# A nanobody against a CENP-V/GFA domain, mutation by mutation

The starting design was a nanobody that met its target, a eukaryotic CENP-V/GFA domain-containing protein, with all three CDRs and part of its framework, lying across several loops and strands.

Target: MVTTAGKCHCGGLQWEITTEETPVHILCHCSACKLIGGGEYTLNLIVPKDNCKITSETQPNVYTYKGDSGNDVQCFYCPKCTSHPWHYQTVNADNYVVRTALLEGADKFNVAAEVYMKEKFEFQPKIAEAAFETVPPS

Starting nanobody: QVQLQESGGGLVQAGGSLRLSCAVSGISGPVRVAYWYRQAPGKQRELVAIIIGEFLIMYADSAKGRFTISRDNTKNTVYLQMDNLKPEDTAVYYCNALKDKASYWGQGTQVTVSS

Here is the predicted structure of the unmutated complex.
């Protein structure tokens, strides 16, 4: 088991995830990721809730919206600097979708797949050979 | 040295089933990120399924509901169960694994589905 730490920009919100090996990135081009994050895509990994822990005294705030399936999505973010450790999808109740870009060592993680390729900005190159036009069903 | 060996391909009638296996050797511990791809003659190689760890599985639209990817860590083997096979599933099927920034490929196994 490997424990990997994350922190927000201001340092006030801190967390850890535990995985069997070094995390990988799943690159998501969906419009919600772009609007919430303000970049061209987000980097993600689905991790069981029990393997995700807030380690700081500061706790995250939550923003809730309706996802593509009509089910709630809860985005957890630092109340001061807005960095986003993970989101929760009620359709996938046992897991968090962790923002892997914020994890220690993230520049070294492999990119395992890209999802929502149909919404990729034209100027962005394809990075992973494994790519899906949308997310496989949730 | 990491090696991937596919097996289980062959000739099958439409509507039938096959189970492909990908045996992984030369690696310390079980493979965590694995893929199945296929390539029909004259076509580009296409992704069929991915498995990451024990839990994260994704399928291409052409495979959903008919194909199942799985893994047996004690045998370090990745499987593709293919049900309700159709002539358009005819292709060479390739196993692929990602480990330590390197991508490893098997030699492929032929699947032929007759009408």
């Amino acid at each position: 088991m490997v424990t990997t730490a994350g922190k927000c920009h201001c340092g006030g919100l801190q967390w850890e995830i535990t995985t069997e090996e070094t995390p990988v990135h799943i690159l998501c081009h969906c419009s919600a990721c772009k609007l919430i994050g303000g970049g061209e895509y987000t980097l993600n990994l689905i991790v069981p809730k029990d393997n995700c822990k807030i380690t700081s005294e500061t706790q995250p705030n939550v923003y809730t919206y309706k996802g593509d399936s009509g089910n709630d999505v809860q985005c957890f973010y630092c109340p001061k600097c807005t960095s986003h450790p993970w989101h929760y999808q009620t359709v996938n109740a046992d897991n968090y979708v962790v923002r892997t870009a914020l994890l220690e060592g993230a520049d070294k993680f492999n990119v395992a797949a890209e999802v929502y390729m149909k919404e990729k900005f034209e100027f962005q190159p394809k990075i992973a050979e494994a790519a899906f036009e949308t997310v496989p069903p949730s | 040295q990491v090696q991937l060996q596919e097996s289980g391909g062959g000739l099958v009638q439409a509507g039938g089933s096959l189970r492909l296996s990908c045996a992984v050797s030369g690696i310390s511990g079980p493979v965590r990120v694995a893929y199945w791809y296929r390539q029909a003659p004259g076509k580009q190689r296409e992704l069929v399924a991915i498995i990451i760890g024990e839990f994260l599985i994704m399928y291409a639209d052409s495979a959903k509901g008919r194909f199942t990817i799985s893994r047996d860590n004690t045998k370090n083997t990745v499987y593709l169960q293919m049900d309700n096979l159709k002539p358009e599933d005819t292709a060479v099927y390739y196993c692929n694994a990602l480990k330590d920034k390197a991508s490893y490929w098997g030699q492929g196994t032929q699947v032929t589905v007759s009408s």

Numbering runs sequentially along each chain, with no antibody scheme. All structures and outcomes here were computed, and none was checked by experiment.

CDR1 and CDR2 lay near the target's acidic Glu20 and Glu21 and its hydrophobic Val24 and Ile26. CDR3 reached target residues Lys108 to Ala112, while the framework and part of CDR2 covered the target's C-terminal stretch, from Glu129 to Pro136.

## Glu54Ser and Phe55Trp

The Glu54Ser, Phe55Trp variant was predicted to bind more strongly than the starting design. In CDR2, Glu54 had sat close to the like-charged target Glu20; serine removed that charge and hydrogen-bonded to Glu20 through both backbone and side chain. Phe55 had only grazed the target, whereas tryptophan rested against target Thr19, Glu20 and Pro48 and bonded to the Ile46 backbone. Either mutation could have helped, and both were carried forward as the running best.

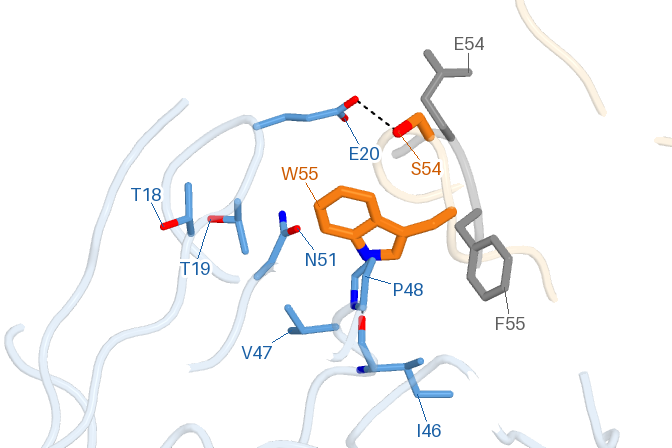
Glu54Ser and Phe55Trp near target Glu20, Ile46 and Pro48, with old side chains gray, new ones orange and target residues blue. Each close-up shows one of several predicted models, with close polar atoms joined by dashes; the text counts only contacts that most of the models share.

## Leu56Arg and Leu98Ser

In the Leu56Arg, Leu98Ser variant, predicted recognition of the target was poorer. Arginine in CDR2 touched target Ile46 just as leucine had. In CDR3, Leu98 had lain against target Asn110 and Ala112, and the smaller serine found no lasting partner. That lost packing was a plausible cause, though the two mutations were not separated.

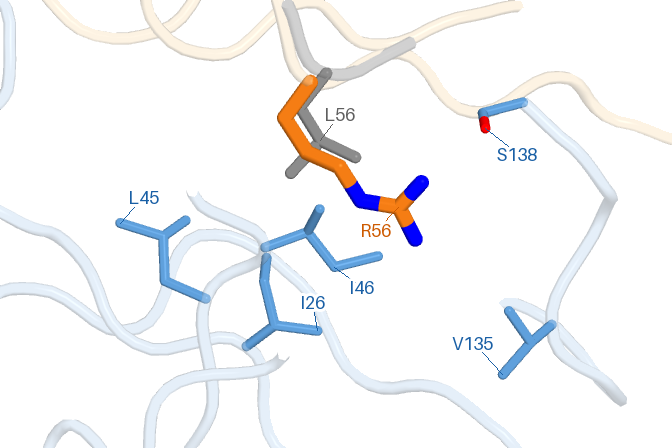
Leu56Arg near target Ile26, Leu45 and Ile46.

## Arg32Tyr and Met58Phe

Together, Arg32Tyr and Met58Phe had little effect on predicted binding. In CDR1, tyrosine gave up arginine's salt bridge to target Glu20, but stayed against Glu20 and Glu21 and added Val24. In CDR2, phenylalanine kept methionine's contact with target Phe132 and exchanged Pro136 for Ile26 and Val135. The pair was not kept.

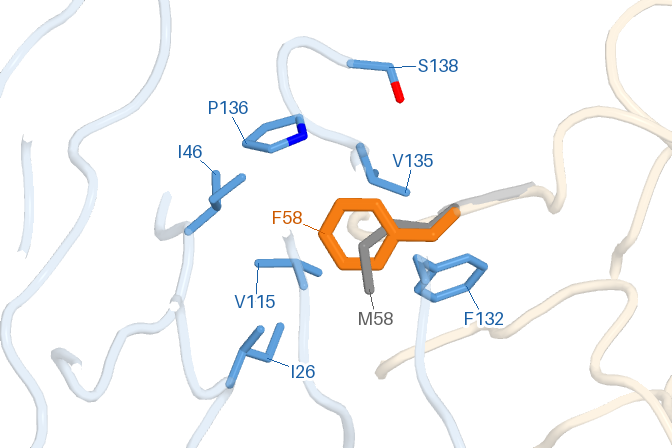
Met58Phe near target Ile26, Phe132 and Val135.

## Arg32Tyr

Where Arg32Tyr was made alone, predicted affinity climbed. The ring again lay across target Glu20, Glu21 and Val24, and that broader packing was apparently worth more than the salt bridge. By comparison, Met58Phe seemed to have cancelled this benefit in the previous variant. Tyr32 joined Ser54 and Trp55 in the running best.

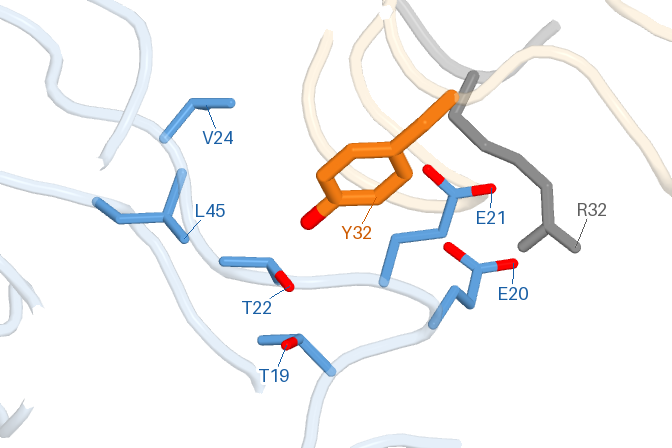
Arg32Tyr beside target Glu20, Glu21 and Val24.

## Met58Leu

The Met58Leu variant was about level with the running best in predicted binding. Methionine had touched target Phe132 and Val135; leucine touched Phe132 and Pro136. One aliphatic side chain seemed to serve this greasy patch as well as the other, and methionine stayed.

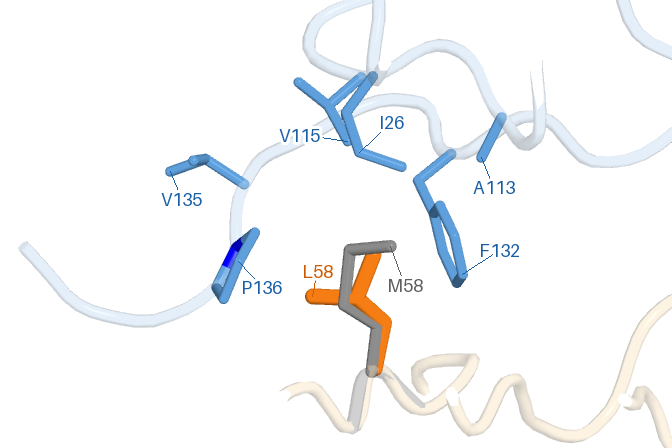
Met58Leu near target Phe132, Val135 and Pro136.

## Gly53Lys

In the Gly53Lys variant, modelled recognition was far poorer. Glycine in CDR2 had hardly reached target Glu20, and lysine formed a salt bridge with it. But the neighbouring Ser54 lost both its hydrogen bonds to that glutamate, and Ile52 lost target Val24. The loop may have needed glycine's small size or backbone freedom to sit properly.

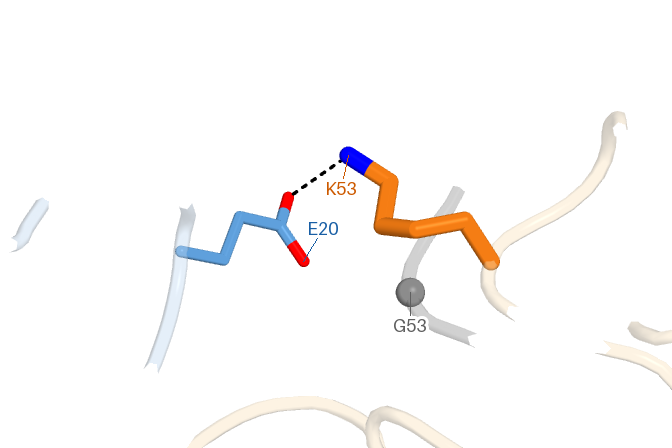
Gly53Lys beside target Glu20.

## Ser54Met and Leu56Tyr

Ser54Met with Leu56Tyr greatly weakened predicted binding, and the nanobody took up a different pose. Methionine lacked serine's bonds to target Glu20 and lay against Thr19 and Glu21 instead. Position 56 left target Ile46, the tyrosine now touching Pro136 and bonding to its backbone. Losing the serine anchor may have let the binder shift, though this pair alone could not show that.

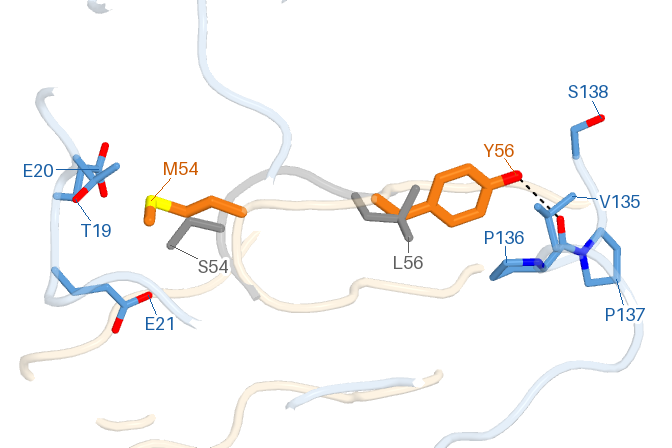
Ser54Met and Leu56Tyr near target Glu20 and Pro136, with the old binder laid onto the new pose.

## Tyr35Asp and Ile57Leu

Where Tyr35Asp and Ile57Leu were made, computed affinity slipped. Tyr35 in CDR1 had bonded to the backbone of target Ala112 and rested on Ala130; the short aspartate lost the bond and only brushed Ala130. Position 57 in CDR2 made no sustained contact with either side chain, so the tyrosine was the likelier loss.

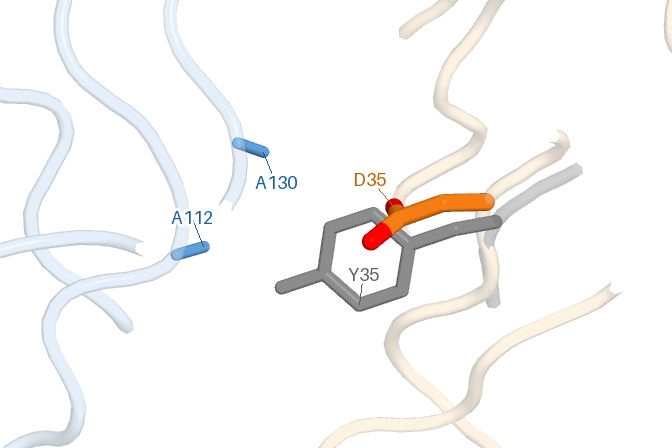
Tyr35Asp near target Ala112 and Ala130.

## Trp55Phe

The Trp55Phe variant was predicted to bind much like the running best. Phenylalanine kept only target Pro48, dropping Thr19, Glu20 and the Ile46 backbone bond, while the binder's Arg71 and Lys99 gained salt bridges to target Glu20 and Glu21. Since this reversion cost so little, Glu54Ser had probably supplied much of the first gain. Tryptophan remained.

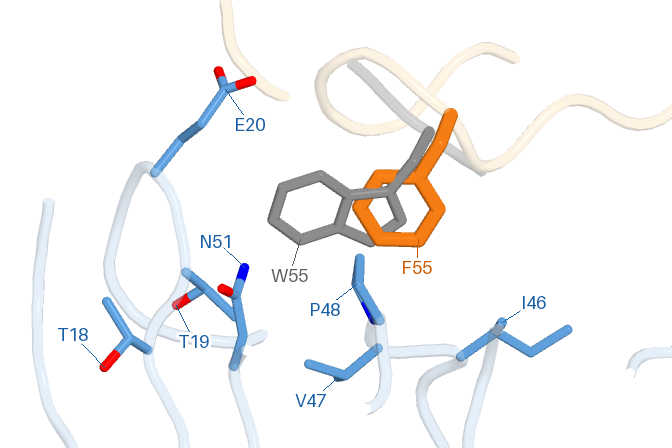
Trp55Phe near target Thr19, Glu20, Ile46 and Pro48.

## Tyr35Arg and Leu98Arg

In the Tyr35Arg, Leu98Arg variant, predicted recognition was much poorer. Arg35 reproduced tyrosine's contacts with target Ala112 and Ala130, but Arg98 only skimmed target Asn110, where leucine had packed. The binder's Lys101 also lost its bond to the target Phe109 backbone. A disturbed CDR3, or two new positive charges close together, might explain the drop; neither mutation could be singled out.

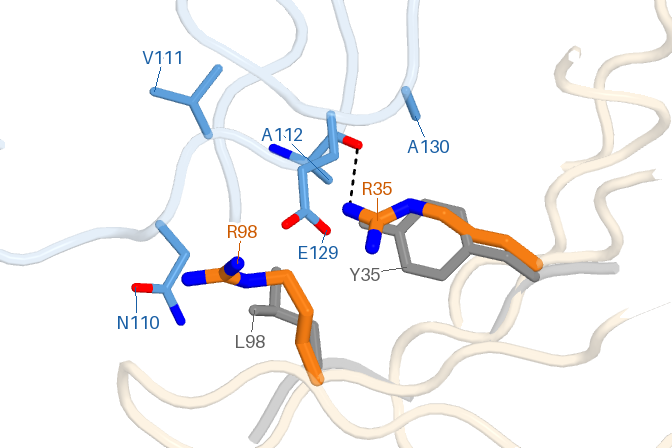
Tyr35Arg and Leu98Arg near target Asn110, Ala112 and Ala130.

## Val33Asp

Val33Asp had essentially no effect on predicted binding. Valine in CDR1 had been in only marginal contact with target Val24 and Ala112. Aspartate brought a like charge near target Glu21, and the binder's Tyr32 and Ile52 lost Val24. Extra packing by Leu56 and Met58 may have compensated, but the contacts did not clearly explain this tolerance. Valine stayed.

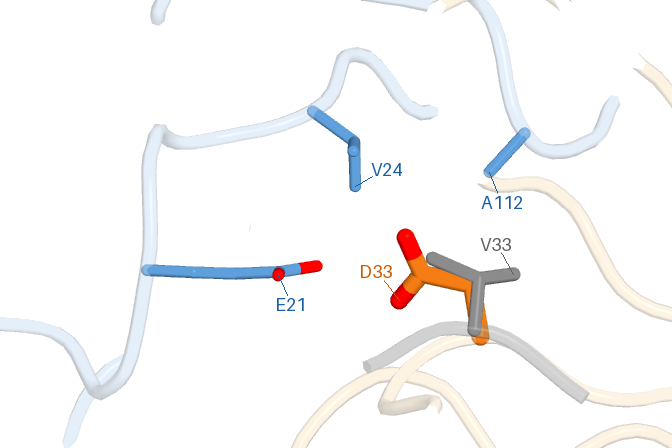
Val33Asp near target Glu21, Val24 and Ala112.

## Trp55Tyr

Where Trp55Tyr was made, predicted affinity was preserved. Like phenylalanine, tyrosine retained only target Pro48 among tryptophan's partners, and the same salt bridges appeared at the binder's Arg71 and Lys99. Any of the three aromatic rings seemed adequate here, and the running best was unchanged.

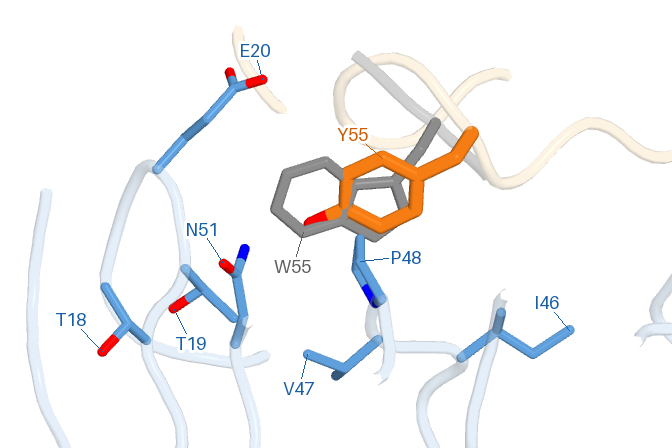
Trp55Tyr near target Thr19, Glu20, Ile46 and Pro48.

## Tyr32Leu and Tyr35Pro

The Tyr32Leu, Tyr35Pro variant was predicted to be a far weaker binder than the running best. Leu32 still met target Glu21 and Val24 but lost Glu20. Pro35 kept neither the bond to target Ala112 nor the contact with Ala130. Proline can also distort a strand, which may have added to the cost, though the mutations' shares were unresolved.

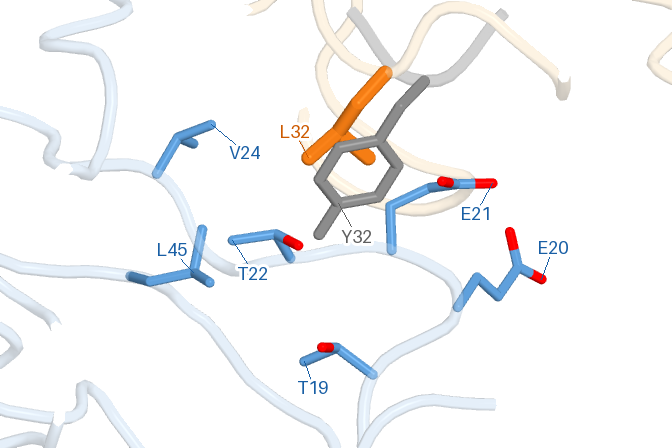
Tyr32Leu beside target Glu20, Glu21 and Val24.

## Met58Asn

In the Met58Asn variant, computed recognition was poorer. Asparagine held on to target Phe132 but lost Val135, and the binder's Trp55 lost target Glu20 and its Ile46 backbone bond. A short polar amide presumably suited this hydrophobic patch less well than methionine or leucine.

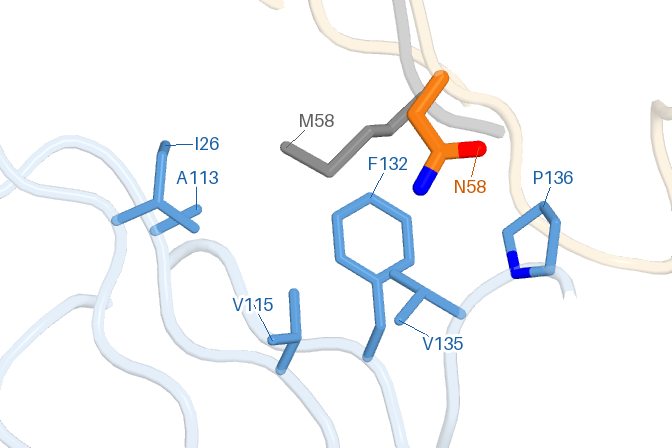
Met58Asn near target Phe132 and Val135.

## Leu56Tyr

Leu56Tyr alone left predicted binding about the same. Leucine had touched target Ile46, and tyrosine added Ile26 and Leu45 to no evident benefit, so it was not kept. The result suggested that the earlier large loss had come from Ser54Met, alone or in combination with this tyrosine.

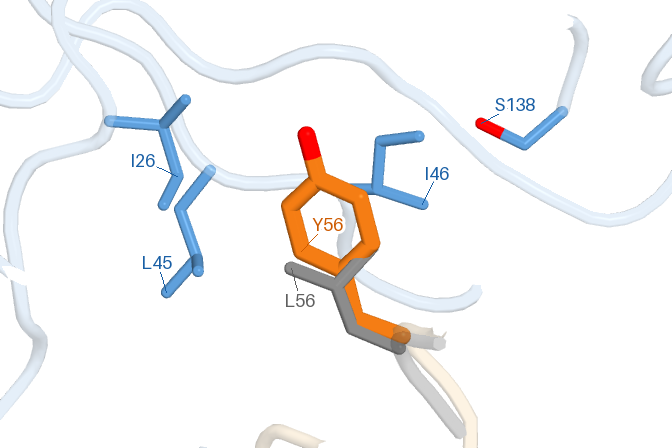
Leu56Tyr near target Ile26, Leu45 and Ile46.

## Leu56Asn

Where Leu56Asn was made, predicted affinity climbed sharply. Asparagine went beyond leucine's contact with target Ile46 to reach Ile26 and Leu45, and it hydrogen-bonded to the Ile46 backbone. Tyrosine had touched the same residues without a gain, so the bond, made by a compact side chain, was the likely difference. Meanwhile the binder's Trp55 gave up its own bond to that backbone and reached target Met1 and Asn51. Asn56 was carried forward.

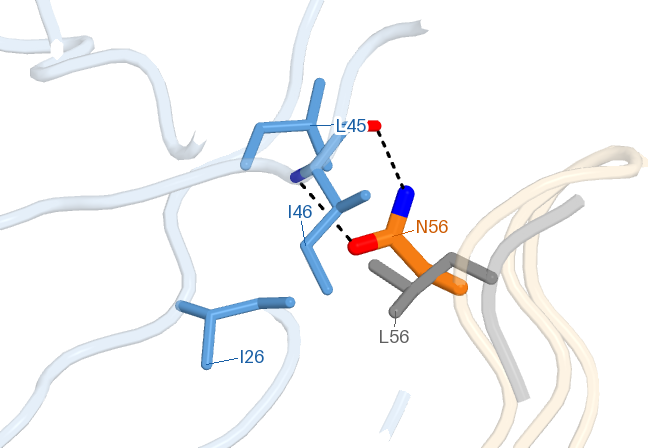
Leu56Asn near target Ile26, Leu45 and Ile46.

## The resulting design

The best design overall carried Arg32Tyr, Glu54Ser, Phe55Trp and Leu56Asn. It was predicted to bind far better than the start, with a confidently modelled interface.

Final nanobody: QVQLQESGGGLVQAGGSLRLSCAVSGISGPVYVAYWYRQAPGKQRELVAIIIGSWNIMYADSAKGRFTISRDNTKNTVYLQMDNLKPEDTAVYYCNALKDKASYWGQGTQVTVSS

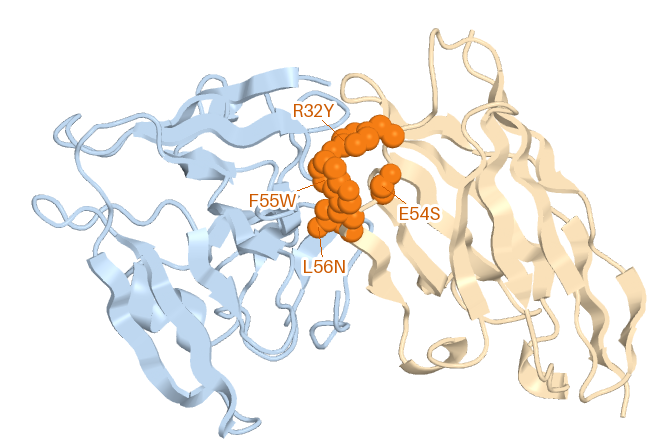
The whole final complex, target pale blue and binder pale orange, with side chains that differ from the start as orange spheres.

## What this target wants

The predictions favored small, well-placed hydrogen-bonding residues in CDR2: Ser54 at target Glu20 and Asn56 at the target Ile46 backbone. Around them they favored glycine at binder position 53, an aromatic ring at 55, methionine or leucine at 58 against target Phe132, and tyrosine at 32 over target Glu20 and Glu21.

They also supported keeping Tyr35 and Leu98 near target Ala112, although these were only ever changed alongside other mutations. Untested binder contacts completed the interface: Leu47, Ile50 and Ile52 on hydrophobic target residues, Arg45 with target Glu129, and Lys101 along the target backbone from Lys108 to Asn110.

The predictions argued against lysine at binder position 53, a short polar residue at 58 and, less directly, glutamate or methionine at 54. Above all, they did not reward simply aiming a positive charge at target Glu20 or adding bulk; the gains came with side chains that fitted the surface.